Redesigning a helical minibinder against an AsnC/Lrp ligand binding domain

The target was the transcription regulator AsnC/Lrp ligand binding domain-containing protein from the Terrabacteria group, and the binder was an 83-residue helical minibinder. The structures and rankings below were all computed, not measured: the effect of each sequence change was inferred from how a structure prediction model rated the interface. Whether any of these designs binds in reality is unknown.

Target sequence: MRATSRGPDSSPPNSLAMAEAAYLLIALDRSTPMAVAREVRKVPGVVDAHVTMGDFDVIALVEHVETKGFPTVAAAVQRIEGVSKVVTCVVVNP

Starting design: SEDREEIKGYLFILKNNAEAQGDPELEERAERALEALARGDDEEIRRLAREALEALARAERSGGSPAQVRFLRDVIEFLLDRL

Backbone model:
């Protein structure tokens, strides 16, 4: 189950890609948010993840060539130890 | 099995999104499907999934968010593919 990786944090691989985006709102049960954010950033498709204040502990930005990829990314994040809830907010672009 | 864990994950995604969007019917269906998964009642899961697909189709016709409807439809289809 080793994930195929893309280059992290480099410029988008093709600037003409019409990538779809979603935000994952992630709640934790008693885990350390910084450690979970690091694990979330390792999931293929996650562009970045940040510890936040409020009802959710981590927010992640996901990019994928098509929206059909979002369930797979969300499920992978849900399996990370310490994650209790993942809400997926698909970005609507005009 | 790995398929059963994936099904469980997709049902949690469905439940959590339904809760966040204030859709108690979809949330209840997801919860019932999780219970059915625990007892191995795949036919019940399929029935609940088909009901959810029909409800999503109605919501789309009533002006619901197309992107969120498509996301939830994809989740349910991925779930059904593993049953």
């Amino acid at each position: 189950m080793r994930a195929t990786s893309r280059g992290p944090d480099s410029s988008p691989p093709n600037s003409l890609a019409m990538a779809e985006a979603a935000y994952l709102l992630i709640a934790l049960d008693r885990s350390t948010p910084m450690a979970v954010a690091r694990e979330v950033r390792k999931v293929p498709g996650v562009v970045d993840a940040h510890v936040t204040m409020g009802d959710f502990d981590v927010i992640a930005l996901v990019e994928h060539v098509e929206t059909k990829g979002f369930p797979t990314v969300a499920a992978a994040v849900q399996r990370i130890e310490g994650v209790s809830k993942v809400v997926t907010c698909v970005v609507v672009n005009p | 099995s790995e398929d059963r864990e994936e099904i469980k994950g997709y049902l949690f995604i469905l439940k959590n999104n339904a809760e966040a969007q204030g859709d108690p019917e979809l949330e209840e269906r997801a919860e019932r499907a999780l219970e059915a998964l625990a007892r191995g009642d795949d036919e019940e899961i399929r029935r609940l999934a088909r009901e959810a697909l029909e409800a999503l189709a109605r919501a789309e016709r009533s002006g619901g968010s197309p992107a969120q409807v498509r996301f939830l439809r994809d989740v349910i289809e991925f779930l059904l593919d593993r049953l």

In the starting model, two binder helices, the first and the fourth, lay against the target. From helix 1, Tyr10 and Ile13 sat on a small nonpolar patch of the target formed by Pro71, Ala74 and Ala75. Further along, Asn17 hydrogen-bonded to the backbone of the target's Thr88 and packed on Val87 and Thr88, Glu19 formed a salt bridge with Lys85, and Ala20 rested on Val87. From helix 4, Phe71 was surrounded by the target's Phe70, Pro71, Thr88 and Val90. Val75 and Phe78 covered Pro71, and Asp74 lay along Lys68. Each design below was made from the highest-ranked sequence so far, called the parent sequence.

The first design carried two helix 4 mutations, phenylalanine 71 to leucine and aspartate 74 to asparagine. It ranked far lower than the parent sequence, and the model could not place the new side chains with confidence. Phe71 had filled a pocket between four target residues, while Asp74 had lain against Lys68. Leucine is smaller and not aromatic, and asparagine has no charge to offer a lysine; either loss may have contributed, and the pair cannot be separated.

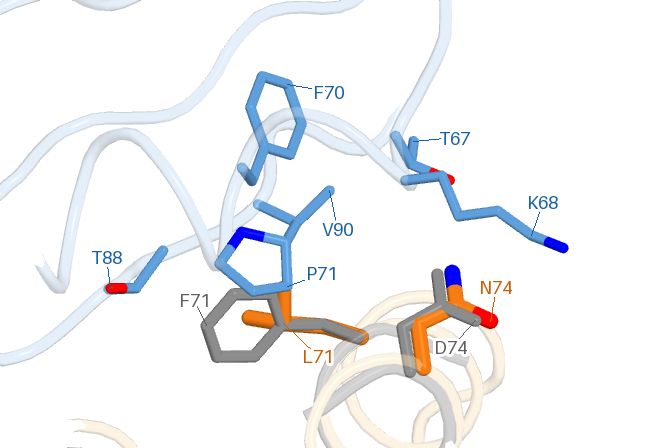
Phenylalanine 71 to leucine and aspartate 74 to asparagine laid onto the starting design's pose, near the target's Thr67, Lys68, Phe70, Pro71, Thr88 and Val90, with old side chains gray, new ones orange and target residues blue. Throughout, dashed lines are the polar contacts of just the one model drawn; a bond that most other predictions lack is treated as absent in the text.

Glutamate 2 to arginine, near the start of helix 1, ranked level with the parent sequence and was not carried forward. Neither side chain held a steady contact with the target, which probably explains why even a reversal of charge mattered so little. Elsewhere in the model, Asp74 now formed a salt bridge with Lys68.

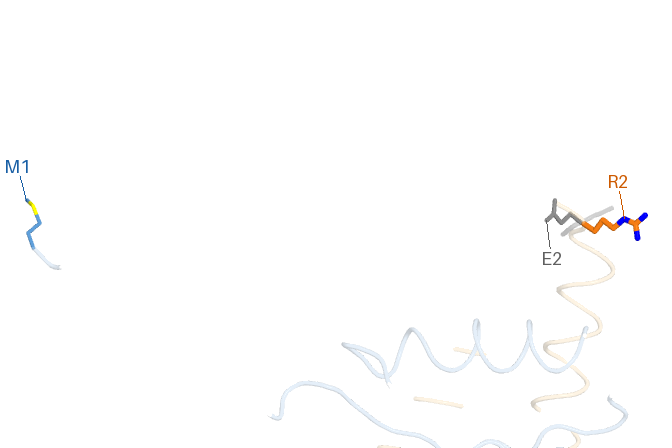
Glutamate 2 to arginine, with the target's Met1.

The next design combined isoleucine 13 to valine on helix 1 with valine 75 to threonine on helix 4. It ranked higher and became the new parent sequence. Both new residues kept the old contacts, Val13 on Ala74 and Ala75, and Thr75 on Pro71. The changes came around them: Tyr10 gained a hydrogen bond to Thr72, Asn16 gained one to Gln78, and Phe12 now packed on Gln78, though Asn17 lost its contact with Val87. The slightly smaller valine may have let its neighbors settle better, but the two mutations were not tested apart.

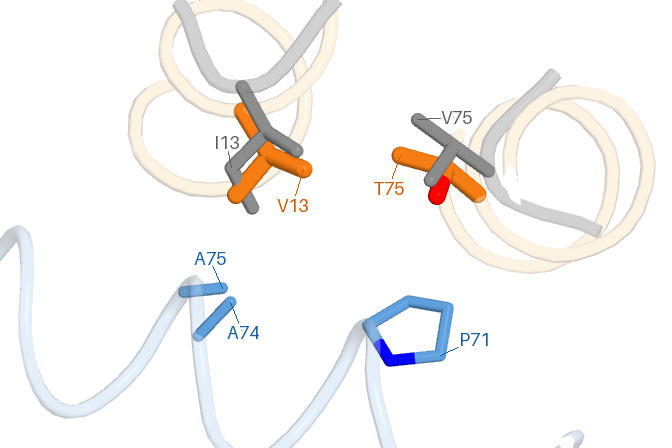
Isoleucine 13 to valine and valine 75 to threonine, with the target's Pro71, Ala74 and Ala75.

Asparagine 17 to histidine was then paired with phenylalanine 71 to leucine, and the design ranked far lower. His17 lost both the packing on Thr88 and the hydrogen bond to its backbone. Leu71 still touched Pro71, Thr88 and Val90 but no longer reached Phe70. Asn16 picked up a hydrogen bond to the backbone of Val86, which evidently did not compensate. The lost polar contact and the smaller side chain are both plausible causes.

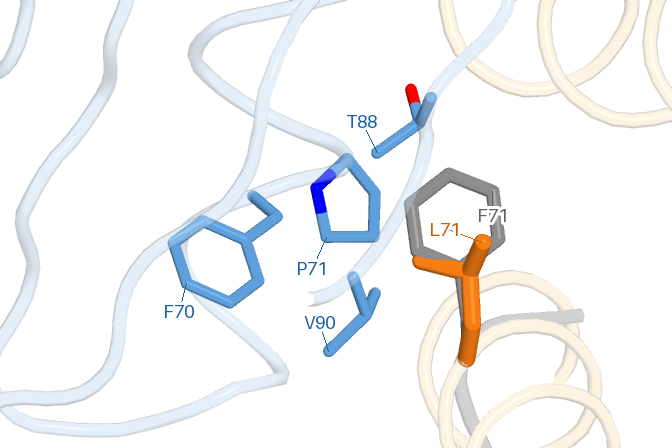
Phenylalanine 71 to leucine, with the target's Phe70, Pro71, Thr88 and Val90.

Asparagine 17 to lysine, made alone, also ranked far lower. Lys17 kept the hydrogen bond to the backbone of Thr88 but gave up the packing on that residue, and Asn16 again gained a bond to the backbone of Val86. A longer, charged side chain may simply fit poorly where a compact, neutral one had sat, although the contacts alone do not account for so large a drop.

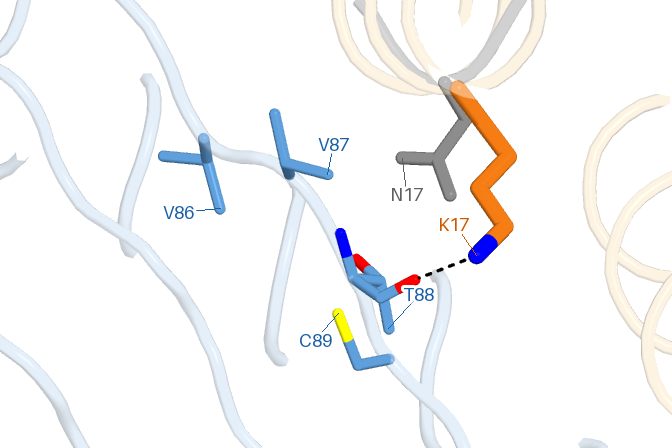
Asparagine 17 to lysine, with the target's Val86, Val87, Thr88 and Cys89.

With asparagine 17 to leucine and aspartate 74 to leucine together, the design ranked far lower, and neither leucine had a reliable position in the model. Leucine cannot form side-chain hydrogen bonds, so the link to the Thr88 backbone could not survive at position 17, and at position 74 it put a nonpolar group where an acid had faced Lys68. Which change did more harm is not known.

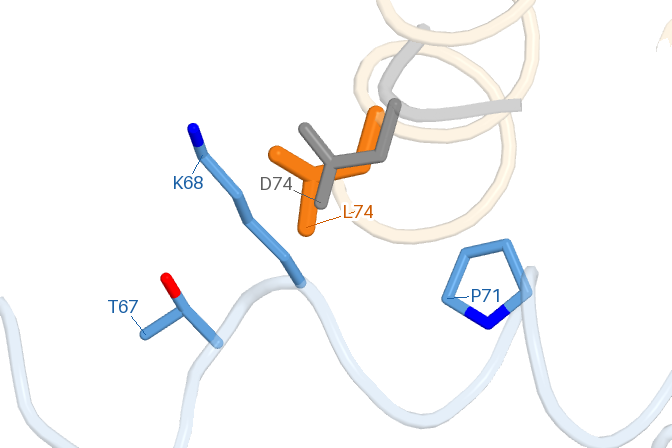
Aspartate 74 to leucine, with the target's Thr67, Lys68 and Pro71.

Phenylalanine 12 to asparagine, on helix 1, ranked level with the parent sequence, which stayed in place. The old aromatic ring and the new polar side chain both packed on the target's Gln78. A glutamine can accept either kind of neighbor, which may be why the swap was neutral.

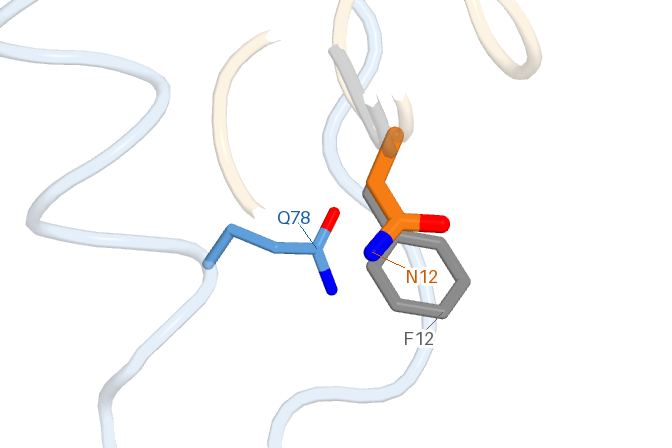
Phenylalanine 12 to asparagine, with the target's Gln78.

Two helix 1 mutations, glutamate 5 to glutamine and tyrosine 10 to phenylalanine, gave a design that ranked about equal to the parent sequence, so neither was kept. Phe10 held on to Pro71 and Ala75 but lost Tyr10's hydrogen bond and packing at Thr72. Gln5 formed a hydrogen bond to Arg79, where Glu5 had made only slight contact. The gain and the loss may have offset each other.

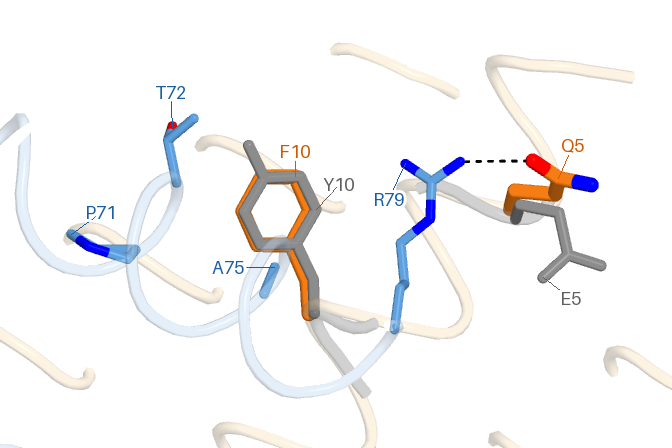
Tyrosine 10 to phenylalanine and glutamate 5 to glutamine, with the target's Pro71, Thr72, Ala75 and Arg79.

Valine 13 to leucine, combined with arginine 70 to threonine on helix 4, ranked lower. Leu13 actually touched more of the target, adding Pro71 and Val86 to Ala74 and Ala75, while Asn17 lost its packing on Thr88. Position 70 made only a marginal contact with Thr67 before and after. The bulkier leucine may have cost more in fit than it gained in contact, though the companion mutation leaves some doubt.

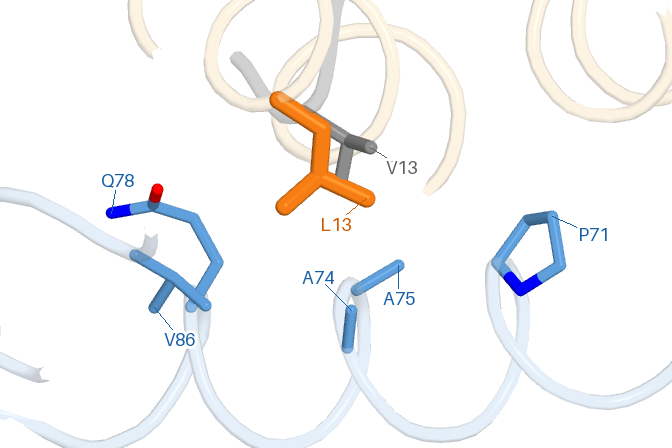
Valine 13 to leucine, with the target's Pro71, Ala74, Ala75, Gln78 and Val86.

Valine 13 to lysine and aspartate 74 to tryptophan were tried together, and the design ranked far lower, with no trustworthy placement for either residue. Lysine would bring a charge to the spot where Val13 had rested on two alanines, and tryptophan would replace the acid beside Lys68 with a large, uncharged ring. Both look like poor matches, and the result does not say which was worse.

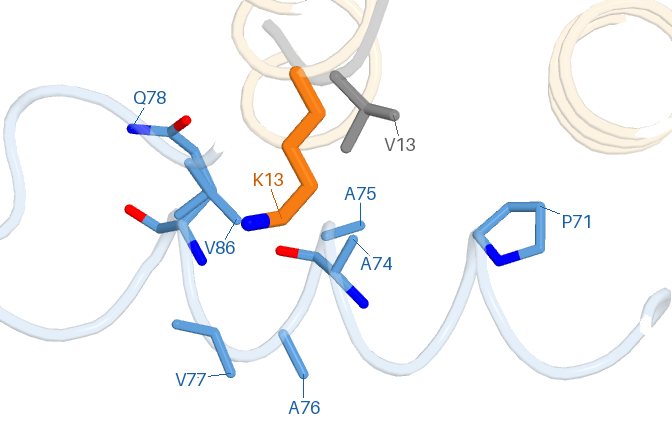
Valine 13 to lysine laid onto the parent sequence's pose, with the target's Pro71, Ala74, Ala75, Ala76, Val77, Gln78 and Val86.

Glutamate 5 to aspartate and tyrosine 10 to methionine gave a design that ranked lower. Met10 still packed on Pro71, Thr72 and Ala75 but lost the hydrogen bond to Thr72, and Phe78 lost its contact with Lys68. Asp5 touched Arg79 as lightly as Glu5 had. Loss of the aromatic ring at position 10 is a possible reason, not an isolated one.

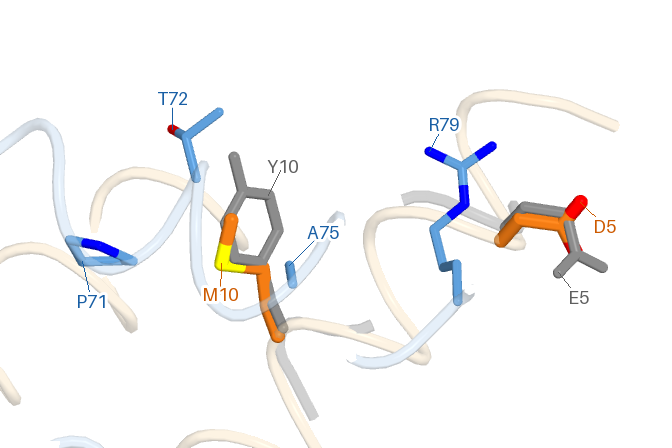
Tyrosine 10 to methionine and glutamate 5 to aspartate, with the target's Pro71, Thr72, Ala75 and Arg79.

On helix 4, threonine 75 to aspartate was joined by glutamate 77 to aspartate, and the design ranked far lower without a dependable pose at either position. Thr75 had packed on Pro71, whereas Glu77 had no steady contact to lose. The more likely culprit is therefore the negative charge placed against a nonpolar proline, but the pair was not split.

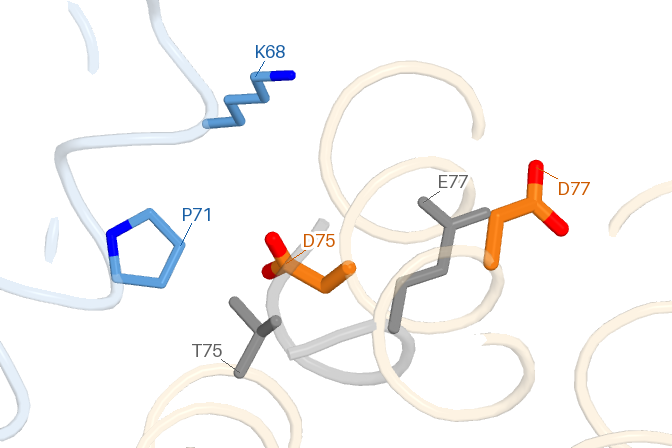
Threonine 75 to aspartate and glutamate 77 to aspartate, with the target's Lys68 and Pro71.

Tyrosine 10 to phenylalanine returned, now with phenylalanine 78 to serine near the end of helix 4. This design ranked higher and became the parent sequence. Phe10 kept the packing on Pro71, Thr72 and Ala75 and lost only the hydrogen bond to Thr72. Ser78 touched nothing steadily, although Phe78 had covered Lys68 and Pro71. The contacts do not explain the gain, since on paper the interface became smaller, and it belongs to the pair.

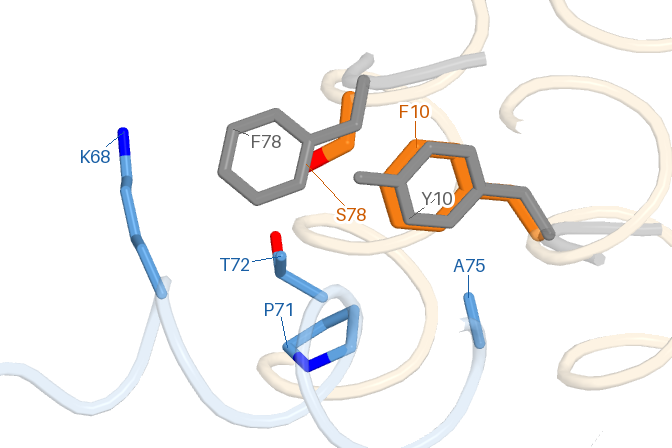
Tyrosine 10 to phenylalanine and phenylalanine 78 to serine, with the target's Lys68, Pro71, Thr72 and Ala75.

Glycine 9 to lysine, together with phenylalanine 10 back to tyrosine, ranked far lower. Lys9 packed on Ala75 and Arg79, which set its positive charge close to another. Tyr10 regained the hydrogen bond to Thr72 but lost the packing on Thr72 and Ala75, and Phe12 came away from Gln78. Repulsion between Lys9 and Arg79 is a reasonable suspect, as tyrosine had been acceptable at position 10 in earlier parents.

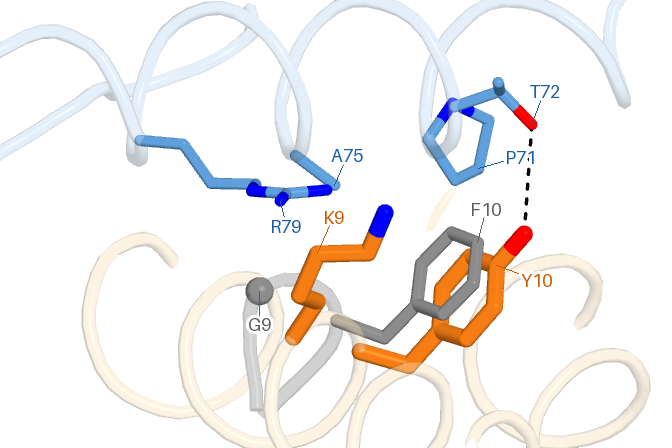
Phenylalanine 10 to tyrosine and glycine 9 to lysine, with the target's Pro71, Thr72, Ala75 and Arg79.

Phenylalanine 12 to glutamine ranked level with the parent sequence and was set aside. Like phenylalanine, and like the asparagine tried earlier, Gln12 packed on Gln78. An uncharged side chain of either character seems to do at this spot.

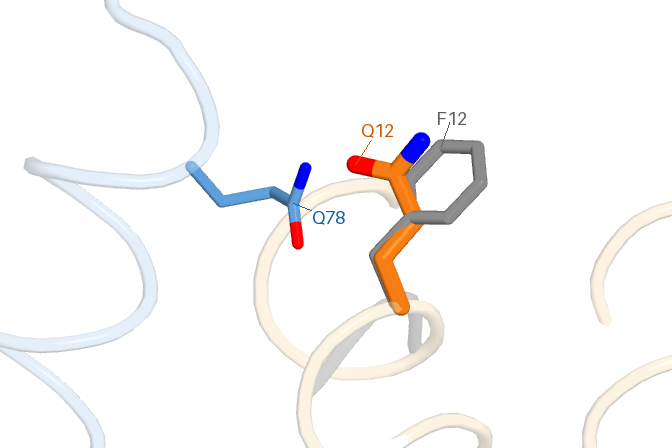
Phenylalanine 12 to glutamine, with the target's Gln78.

Phenylalanine 12 to arginine and asparagine 16 to glutamine made a design that ranked far lower. The contacts do not explain this. Arg12 still packed on Gln78, and Gln16 kept its contacts with Gln78 and Lys85 while adding hydrogen bonds to the backbones of Ser84 and Val86. Even the binder's Arg70 gained a salt bridge, to the target's Glu20. More contacts did not mean a better predicted interface.

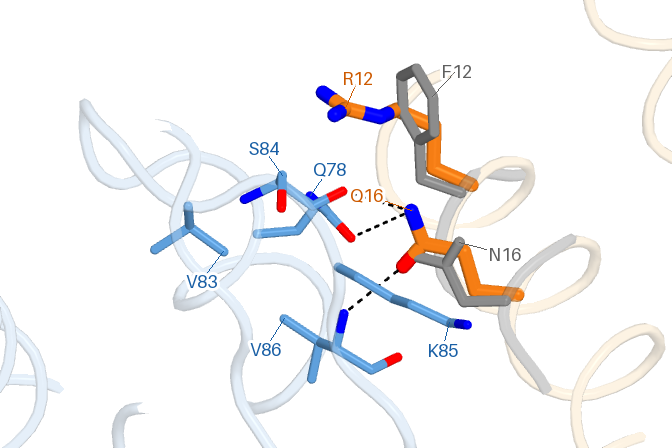
Asparagine 16 to glutamine and phenylalanine 12 to arginine, with the target's Gln78, Val83, Ser84, Lys85 and Val86.

Alanine 67 to leucine and phenylalanine 71 to tryptophan, both on helix 4, ranked far lower. Leu67 packed on Val92, which Ala67 had only grazed, but Trp71 kept Thr88 and Val90 while losing Phe70 and Pro71. Across on helix 1, Phe10 and Val13 lost Ala75, and Phe12 lost Gln78. The added bulk may have pushed the helices out of place, with either residue a possible source.

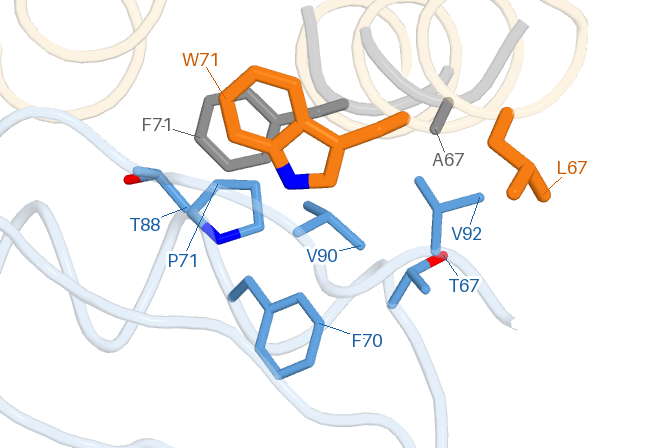
Phenylalanine 71 to tryptophan and alanine 67 to leucine, with the target's Thr67, Phe70, Pro71, Thr88, Val90 and Val92.

Alanine 67 to leucine was also combined with threonine 75 to phenylalanine. That design ranked far lower, and the model settled on no clear position for either side chain. Both mutations enlarged residues that had sat close to the target, Ala67 by Val92 and Thr75 on Pro71, so crowding is a fair guess, without saying where.

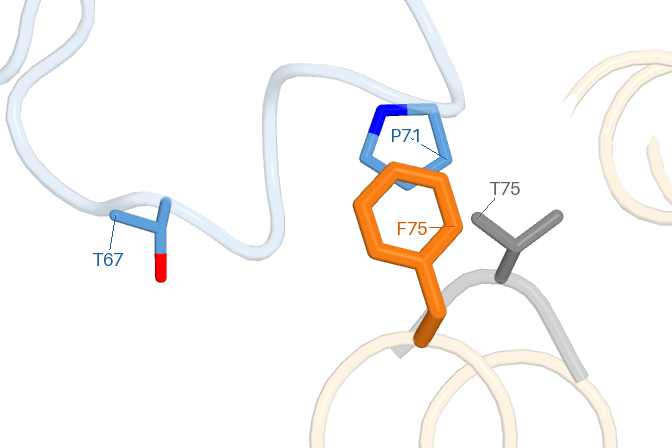
Threonine 75 to phenylalanine, with the target's Thr67 and Pro71.

Glycine 9 to alanine, made alone, ranked higher and replaced the parent sequence. Gly9 had only brushed Ala75, whereas Ala9 packed on Ala75, Gln78 and Arg79. A single methyl group probably added contact without bringing in charge or much bulk.

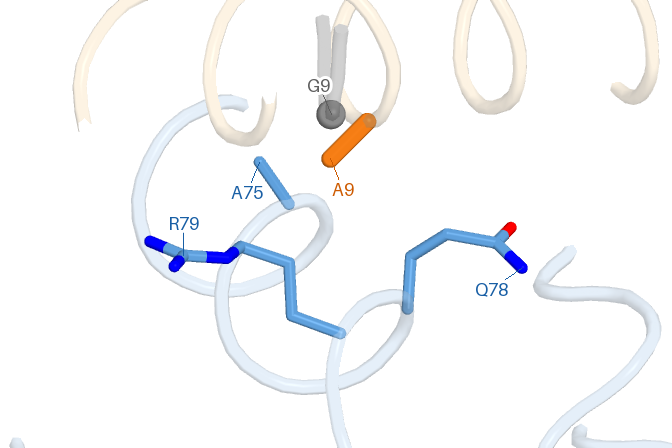
Glycine 9 to alanine, with the target's Ala75, Gln78 and Arg79.

This was the highest-ranked design overall, and it ranked far higher than the starting one. It carried five mutations: glycine 9 to alanine, tyrosine 10 to phenylalanine, isoleucine 13 to valine, valine 75 to threonine and phenylalanine 78 to serine. Its interface was modelled with confidence, and Glu2 now formed a salt bridge with the target's Arg79.

Final design: SEDREEIKAFLFVLKNNAEAQGDPELEERAERALEALARGDDEEIRRLAREALEALARAERSGGSPAQVRFLRDTIESLLDRL

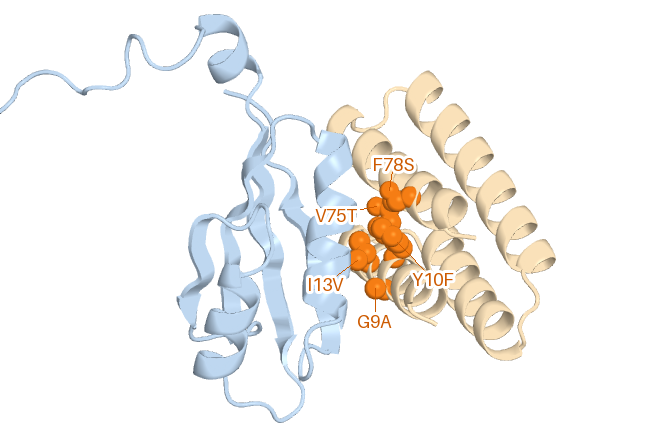
The whole final complex, with the target pale blue, the binder pale orange and the side chains that differ from the start shown as orange spheres.

Taken together, the predictions favored a binder that laid two helices closely over the target's helical residues from Lys68 to Arg79 and its strand residues from Lys85 to Val90. On helix 1, they favored a small nonpolar residue at position 9, an aromatic one at 10 and valine at 13, all facing the patch around Pro71 and Ala75. Position 12 tolerated phenylalanine, asparagine or glutamine. Position 17 was the strictest: lysine alone ranked far lower, as did histidine and leucine in pairs, so asparagine, bonded to the Thr88 backbone, was worth keeping. Glu19, opposite Lys85, was never varied, but its charge suits that lysine.

On helix 4, phenylalanine at 71 and aspartate at 74 outranked every replacement, though each replacement came with a second mutation. Position 75 accepted valine or threonine against Pro71, while designs with aspartate or phenylalanine there ranked far lower, again in pairs. Both designs that enlarged Ala67 also fell far behind. What the predictions disfavored was mainly positive charge near Arg79, charge against the nonpolar patch, and extra bulk where the helices already sat close. Added contacts were a poor guide by themselves, since several designs gained them and still ranked lower.